The binder, a 79-residue minibinder, covered a largely helical face of an Acetobacter esterase, where aliphatic and aromatic side chains lay among scattered charges. All structures and outcomes here were computed, with each design judged at its predicted interface, and none was measured.

Target sequence: MITNGDIRIPQQLVVLAPELESHVAAFRDAVLNPEDDLGLPSALRWGVAAHIAGWLGDEELAAMYRRVCSVSKDAGFIPEEFPKDLEEILTAYAGKVTNAPRSISRGNIDDLVQAGLNTPQVVALSELIAFVNFECRIRMGLGTMDTMHG

Starting binder: MKFRNDELEEEAEEVLRKVDEEDDDDDDDDDSGIFLSALSFFAEIVFNIKVDIVGDDPEAAEMFGDTLKFISKILKEFI

Here is the predicted structure of the unmutated complex.
């Protein structure tokens, strides 16, 4: 079983800032597996995160997030107030934020609201997307430097 | 005070400016530059998405503020 503890920031950053990993891990847990999920189940959050990691080329992280999603007790569950294609809607939004964050407009938010999200859920989703982008950038950037030992 | 979102927006602008200032001072080719560039991107997403969207929803404003505190905390820890 993969836990949040299996996902690490690059060791180079731990040497530079020893407390960084604990802060990053706590924030990851808050956005991907919060105690109060605000009506956005953790499996759905892990699924969106896996898509982002895959798009950014962090295949190891994408596989980890997909595995956590698939073994989650709420895997495949979409609350009844949402359309059955909710994950596609959230993933489309995540793609636009990832590729063109300055292009996000009220129309994009209106699409989420029409799908049933309230304001706290839109913020939760947006913070998740922002964090996973940050996570992938440090992992891919420093992971590339790690492989330069040869 | 009915300008609560204005105060949060000012805090967000200051966090973004501080992250951008630190990113500009470092070489992007080293470990520090990679981290600061990623944090700058994180801060930019948070700022661009939340400033006009949070509105007057107090739960959303608290979540936004907590994320700004996280960004500030890890920047401070790193520098």
């Amino acid at each position: 079983m993969i836990t949040n503890g299996d996902i690490r920031i690059p060791q180079q950053l731990v040497v530079l800032a020893p407390e960084l990993e604990s802060h990053v891990a706590a924030f990851r847990d808050a956005v991907l597996n919060p105690e109060d999920d605000l009506g956005l189940p953790s499996a759905l959050r892990w699924g969106v995160a896996a898509h982002i990691a895959g798009w950014l080329g962090d295949e190891e992280l994408a596989a980890m997030y997909r595995r956590v999603c698939s073994v989650s007790k709420d895997a495949g569950f979409i609350p009844e107030e949402f359309p059955k294609d909710l994950e596609e809607i959230l993933t489309a939004y995540a793609g636009k934020v990832t590729n063109a964050p300055r292009s996000i407009s009220r129309g994009n938010i209106d699409d989420l609201v029409q799908a049933g999200l309230n304001t706290p859920q839109v913020v939760a989703l947006s913070e998740l997307i922002a964090f996973v982008n940050f996570e992938c950038r440090i992992r891919m950037g420093l992971g590339t430097m790690d492989t330069m030992h040869g | 005070m009915k300008f609560r979102n204005d105060e949060l927006e000012e805090e967000a602008e200051e966090v973004l400016r501080k992250v951008d200032e630190e990113d500009d001072d470092d070489d992007d080719d080293d470990d520090s530059g990679i981290f600061l560039s990623a944090l700058s991107f994180f801060a930019e997403i948070v700022f661009n998405i939340k400033v006009d969207i949070v509105g007057d929803d107090p739960e959303a404003a608290e979540m936004f503020g907590d994320t700004l505190k996280f960004i500030s905390k890890i920047l401070k820890e790193f520098i």

Each variant was made from the best design so far, called the parent, and compared with it. Substitutions are always in the binder, and the residues they contact are the target's.

## Variant 1

The substitutions were I34R + A38F + V46P + E59Q. In the second helix, I34 lay on target G141 and L142, A38 met F134 and R137, and V46 grazed A130. Third-helix E59 touched P120 near D36. Predicted affinity decreased sharply, and no reliable pose emerged. Burying a charge, crowding a small site or putting proline in a helix could each have been responsible.

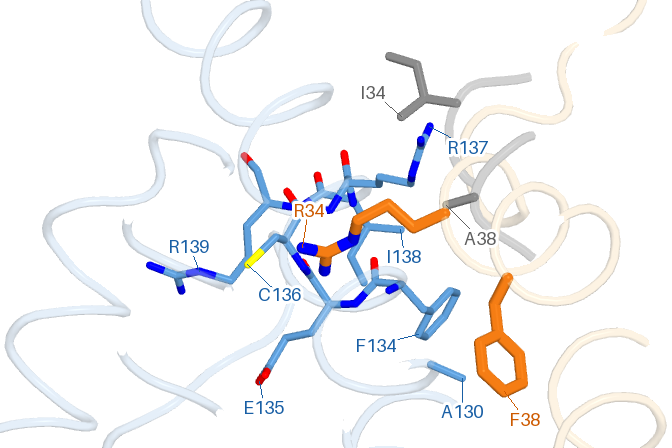
I34R and A38F, overlaid on the parent's pose near target F134, R137 and I138, with old side chains gray, new ones orange and target residues blue. Here and below, any dashes link polar atoms that lie close in one sampled model; the text follows the consensus of the predictions, so the two can differ.

## Variant 2

L39F + E59Y replaced a leucine resting on target F134 and the glutamate beside D36 and P120. The variant ranked worse. Y59 reached target L38 and P120, and F39 kept F134, but binder I74 lost it. The larger ring may have crowded its neighbors.

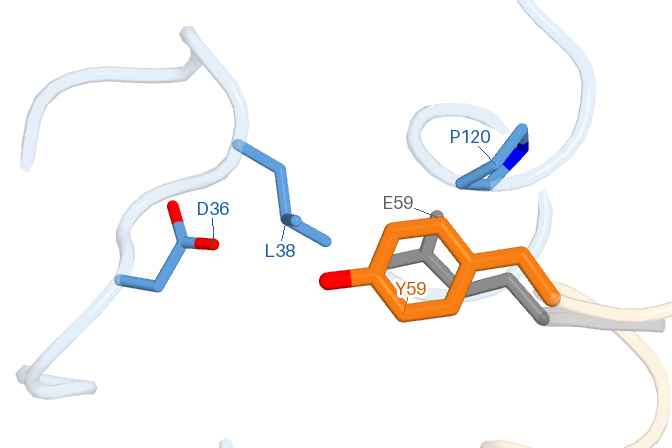
E59Y beside target D36, L38 and P120.

## Variant 3

In I34L + F41I + K50G + A60N, I34 had touched target G141 and L142, and F41 had spanned P101, N133 and R137. K50 had no stable partner, while A60 brushed T119 and V123. Computed binding went down steeply. L34 added M145, but I41 retained only R137. Lost aromatic coverage and a helix-loosening glycine were both plausible causes.

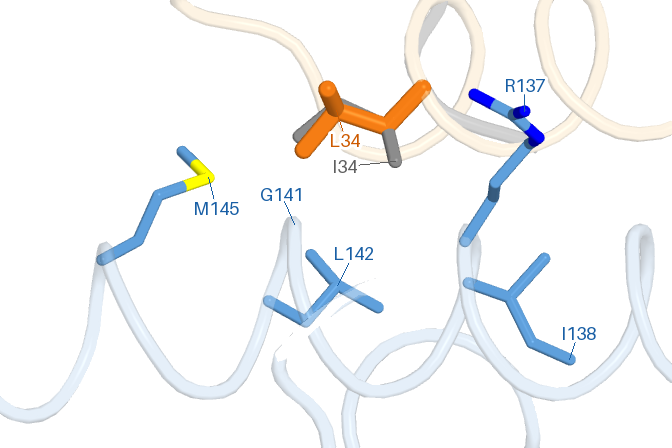
I34L near target G141, L142 and M145.

## Variant 4

D25K + F42M + M63L + T67S spanned all three helices. D25 had no lasting contact, and F42 sat against target F27, A130, F131 and F134. M63 touched target L38, P120, V123 and A124, while T67 met F27 and hydrogen-bonded to E127.

The combination was predicted to strengthen binding and became the parent. M42 and S67 kept their predecessors' partners, and L63 covered T119, P120 and V123. Binder F64 gained V123, and binder F70 gained F131 and F134. Flexible methionine may have let F70 settle closer, though no substitution was tested alone.

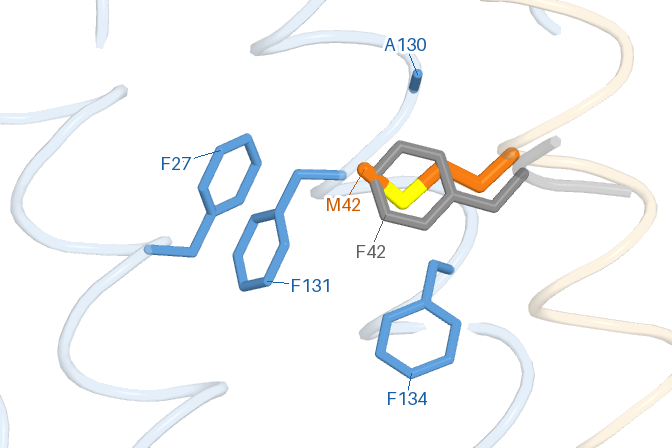
F42M among target F27, A130, F131 and F134.

## Variant 5

I53A + S67D altered an isoleucine lying on target I109 and V123 and the serine bonded to E127. The pair underperformed by a wide margin in silico. A53 kept only I109, D67 put a negative charge beside E127, and binder F70 lost F131 and F134. Trading a hydrogen bond for repulsion probably disturbed the third helix.

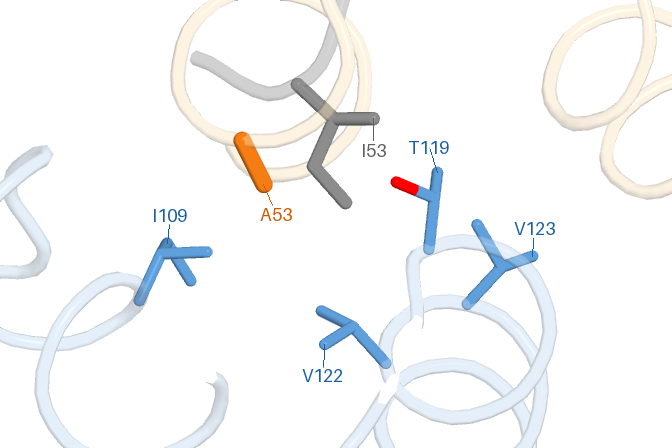
I53A near target I109 and V123.

## Variant 6

I34V + D52L changed both ends of the second helix, where I34 met target G141 and L142, and D52 lay against S105 and R106. Predicted affinity increased, and both were carried forward. V34 held the same partners, while L52 covered I104 and S105. Binder I49 also gained I104, although binder I53 lost its packing on I109 and V123. Leucine likely suited the nonpolar side of this target loop better than aspartate.

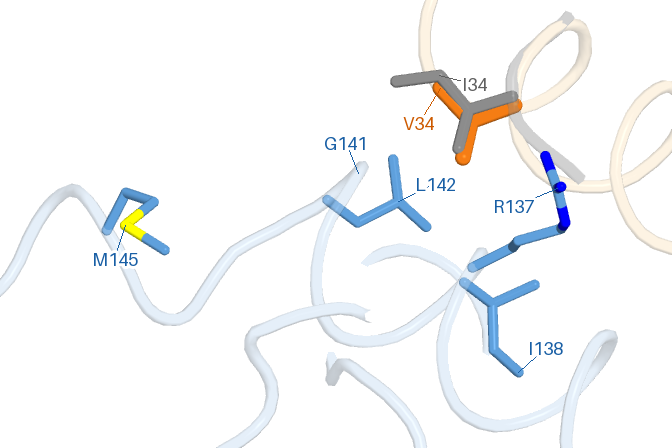
I34V beside target G141 and L142.

## Variant 7

Before I45L + F70S, I45 touched target V97, A130 and N133, and F70 lay across V24, F27, F131 and F134. This variant ranked far worse. L45 lost N133, and S70 kept only F27. Serine presumably left a hole in the aromatic cluster.

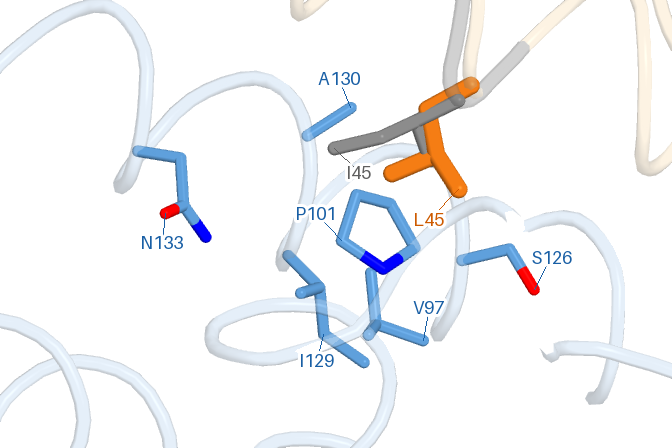
I45L near target V97, A130 and N133.

## Variant 8

The next set was F35R + M42L + D57R + E77D. F35 had covered target L13, L20 and F134, and M42 had faced F27, A130, F131 and F134. Loop residue D57 grazed T119, while E77 hydrogen-bonded to H23 near E19. Computed binding fell heavily, and the binder could not be placed with confidence. Arginine in the hydrophobic site of F35 was the likeliest culprit.

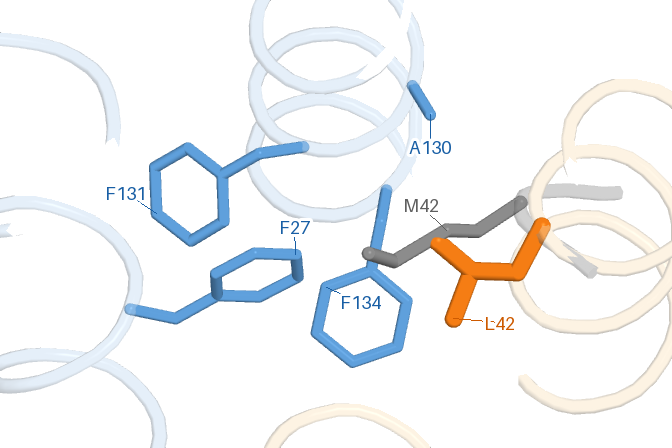
M42L with target F27, A130, F131 and F134.

## Variant 9

In E44Y + I53L + E77I + F78S, E44 had formed a salt bridge with target R102, and I53 had skimmed T119, V122 and V123. E77 sat by E19 and H23, and F78 covered L13 and L16.

The set was predicted to weaken binding. Y44 lay on P101 and R102, L53 on V122 and I77 on E19, but S78 found no stable partner. Uncovering the target leucines may have outweighed the new packing.

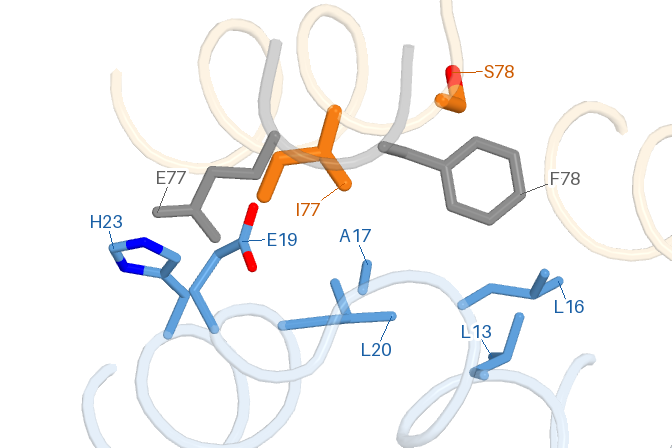
E77I and F78S near target L13, L16, E19 and H23.

## Variant 10

L52G + F70I replaced the leucine on target I104 and S105 and the ring on V24, F27, F131 and F134. Predicted affinity dropped substantially. G52 only brushed R106 and I109, and I70 held just F27, as serine had. Hydrophobicity alone seemed insufficient at position 70, though the glycine confounded that reading.

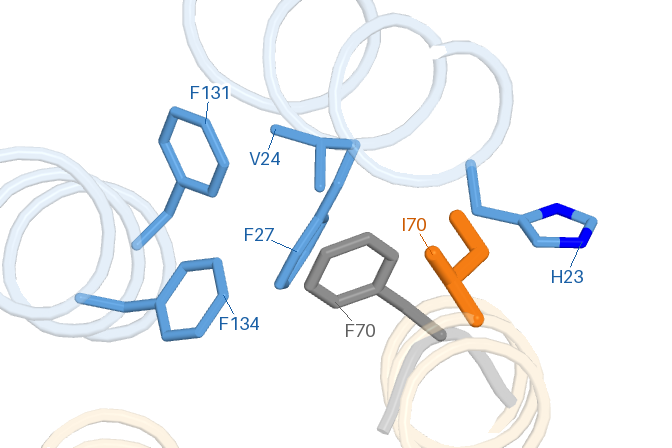
F70I facing target V24, F27, F131 and F134.

## Variant 11

E44A + E77A replaced the glutamate paired with target R102 and the one bonded to H23 near E19. The variant outperformed the parent in silico and succeeded it. A44 made no stable contact, A77 grazed A17, E19 and H23, and binder D56 gained packing on R106. Relieving repulsion from E19 may have helped, and the R102 salt bridge appeared dispensable. Variant 9 had also removed both charges, but with larger replacements and without F78.

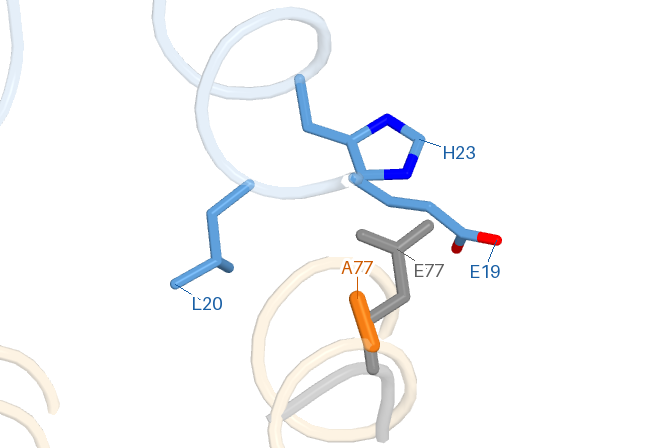
E77A beside target E19, L20 and H23.

## Variant 12

In L39M + L52V + D66Y + A77T, L39 had rested on target F134, and L52 on I104 and S105. D66 had lightly touched F27, and A77 had skimmed A17, E19 and H23.

Computed binding went far down. M39 kept F134 and Y66 reached F27 and A30, but V52 shifted to S105 and R106, and T77 made no lasting contact. Binder I49 lost I104, and binder M42 lost F131. Valine was perhaps too short to cover I104, and both it and threonine favor helices less than the residues they replaced.

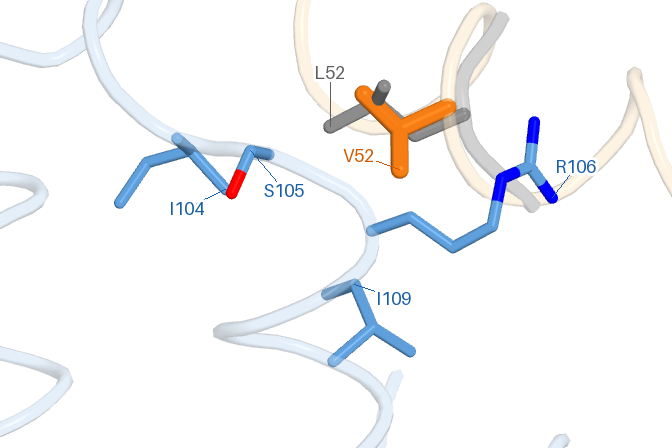
L52V beside target I104, S105 and R106.

## Variant 13

I45V + I53T shortened the isoleucine on target V97, A130 and N133 and the one skimming T119, V122 and V123. Predicted affinity decreased. V45 lost N133, as leucine had, T53 moved onto I109, and binder I49 lost I104. Isoleucine's shape may have fitted position 45 best, although neither alternative was isolated.

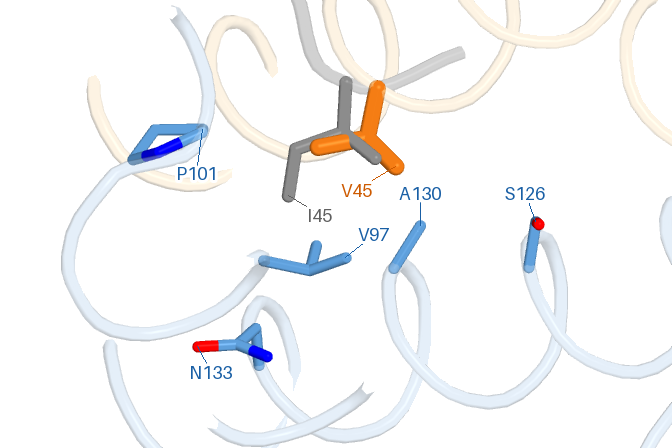
I45V near target V97, A130 and N133.

## Variant 14

S37H + V46I changed a serine with no stable partner and a valine grazing target A130. Computed binding stayed about level, and the parent was retained. H37 found no partner either, while I46 met E127 and A130. The contacts did not explain why this extra packing brought no gain.

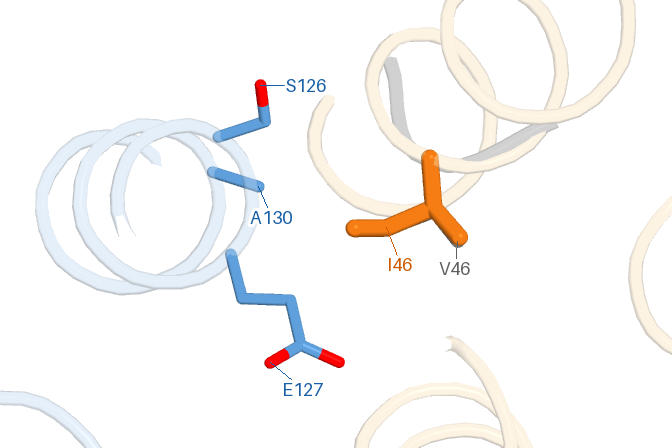
I46, replacing valine, near target E127 and A130.

## Variant 15

Before F41M + I49E, F41 spanned target P101, N133 and R137, and I49 lay on I104 and S126. The pair was predicted to weaken binding greatly. M41 lost P101. E49 hydrogen-bonded to Y93 and S126 but left I104, and binder D56 lost its salt bridge to R106. The new bonds probably could not repay the cost of partly burying a carboxylate.

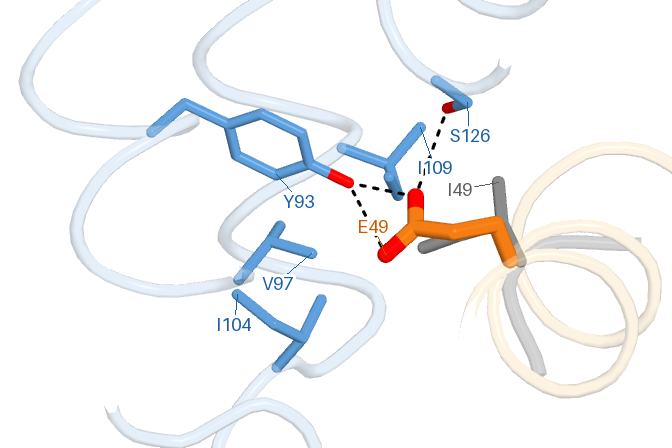
I49E among target Y93, I104 and S126.

## Variant 16

L39Y + L52A + F64Y + F78H replaced hydrophobic residues lying, respectively, on target F134, I104 and S105, V123, and L16. The variant ranked much worse and gave no trustworthy pose. Adding polar groups or removing bulk at these nonpolar contacts may have been cumulatively destabilizing.

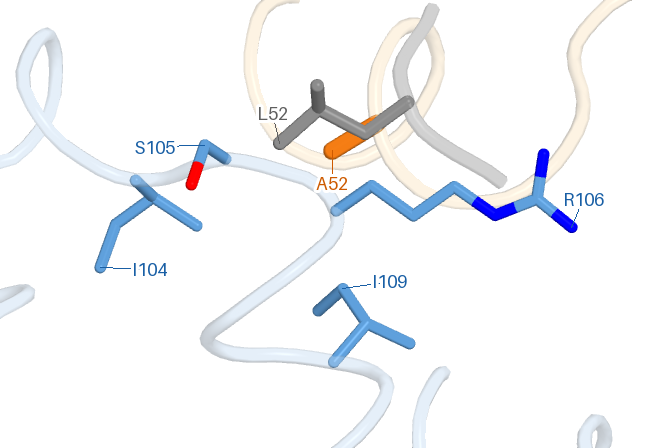
L52A near target I104, S105 and R106.

## The best design and what the predictions favor

Variant 11 was the best overall, carrying D25K + I34V + F42M + E44A + D52L + M63L + T67S + E77A. It ranked far better than the start, with a confidently predicted interface.

Final binder: MKFRNDELEEEAEEVLRKVDEEDDKDDDDDDSGVFLSALSFMAAIVFNIKVLIVGDDPEAAELFGDSLKFISKILKAFI

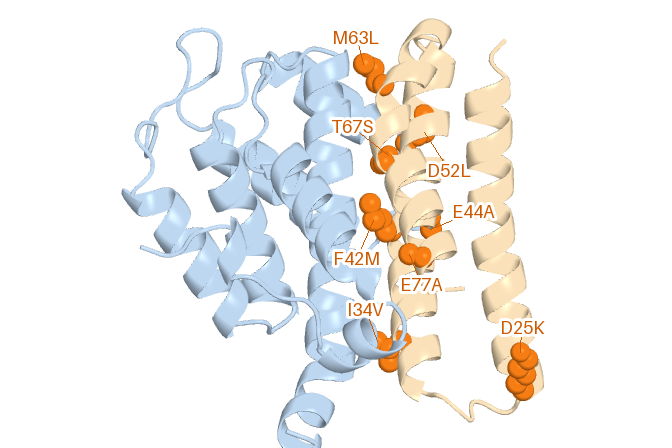
The final complex, with the target pale blue, the binder pale orange and side chains that differ from the start as orange spheres.

The predictions favored a hydrophobic core around target F27, F131 and F134, built from binder F35, L39, M42, F70 and I74, with small A38 alongside. They also favored aromatic rings at binder position 41, over target P101, N133 and R137, and position 78, over L16. Aliphatic side chains suited the rest: I45 against target V97, A130 and N133, I49 and L52 on I104, L63 by P120 and V123, and V34 on G141 and L142.

The preferred polar contacts were binder S67 to target E127, N48 to the backbone of P101, and D56 to R106. Designs fared worse with charges in hydrophobic sites, an added acid beside target E127, glycine or proline in the second helix, or smaller residues at binder positions 41, 52, 70 and 78. Since substitutions always came in groups, each of these preferences remains an inference.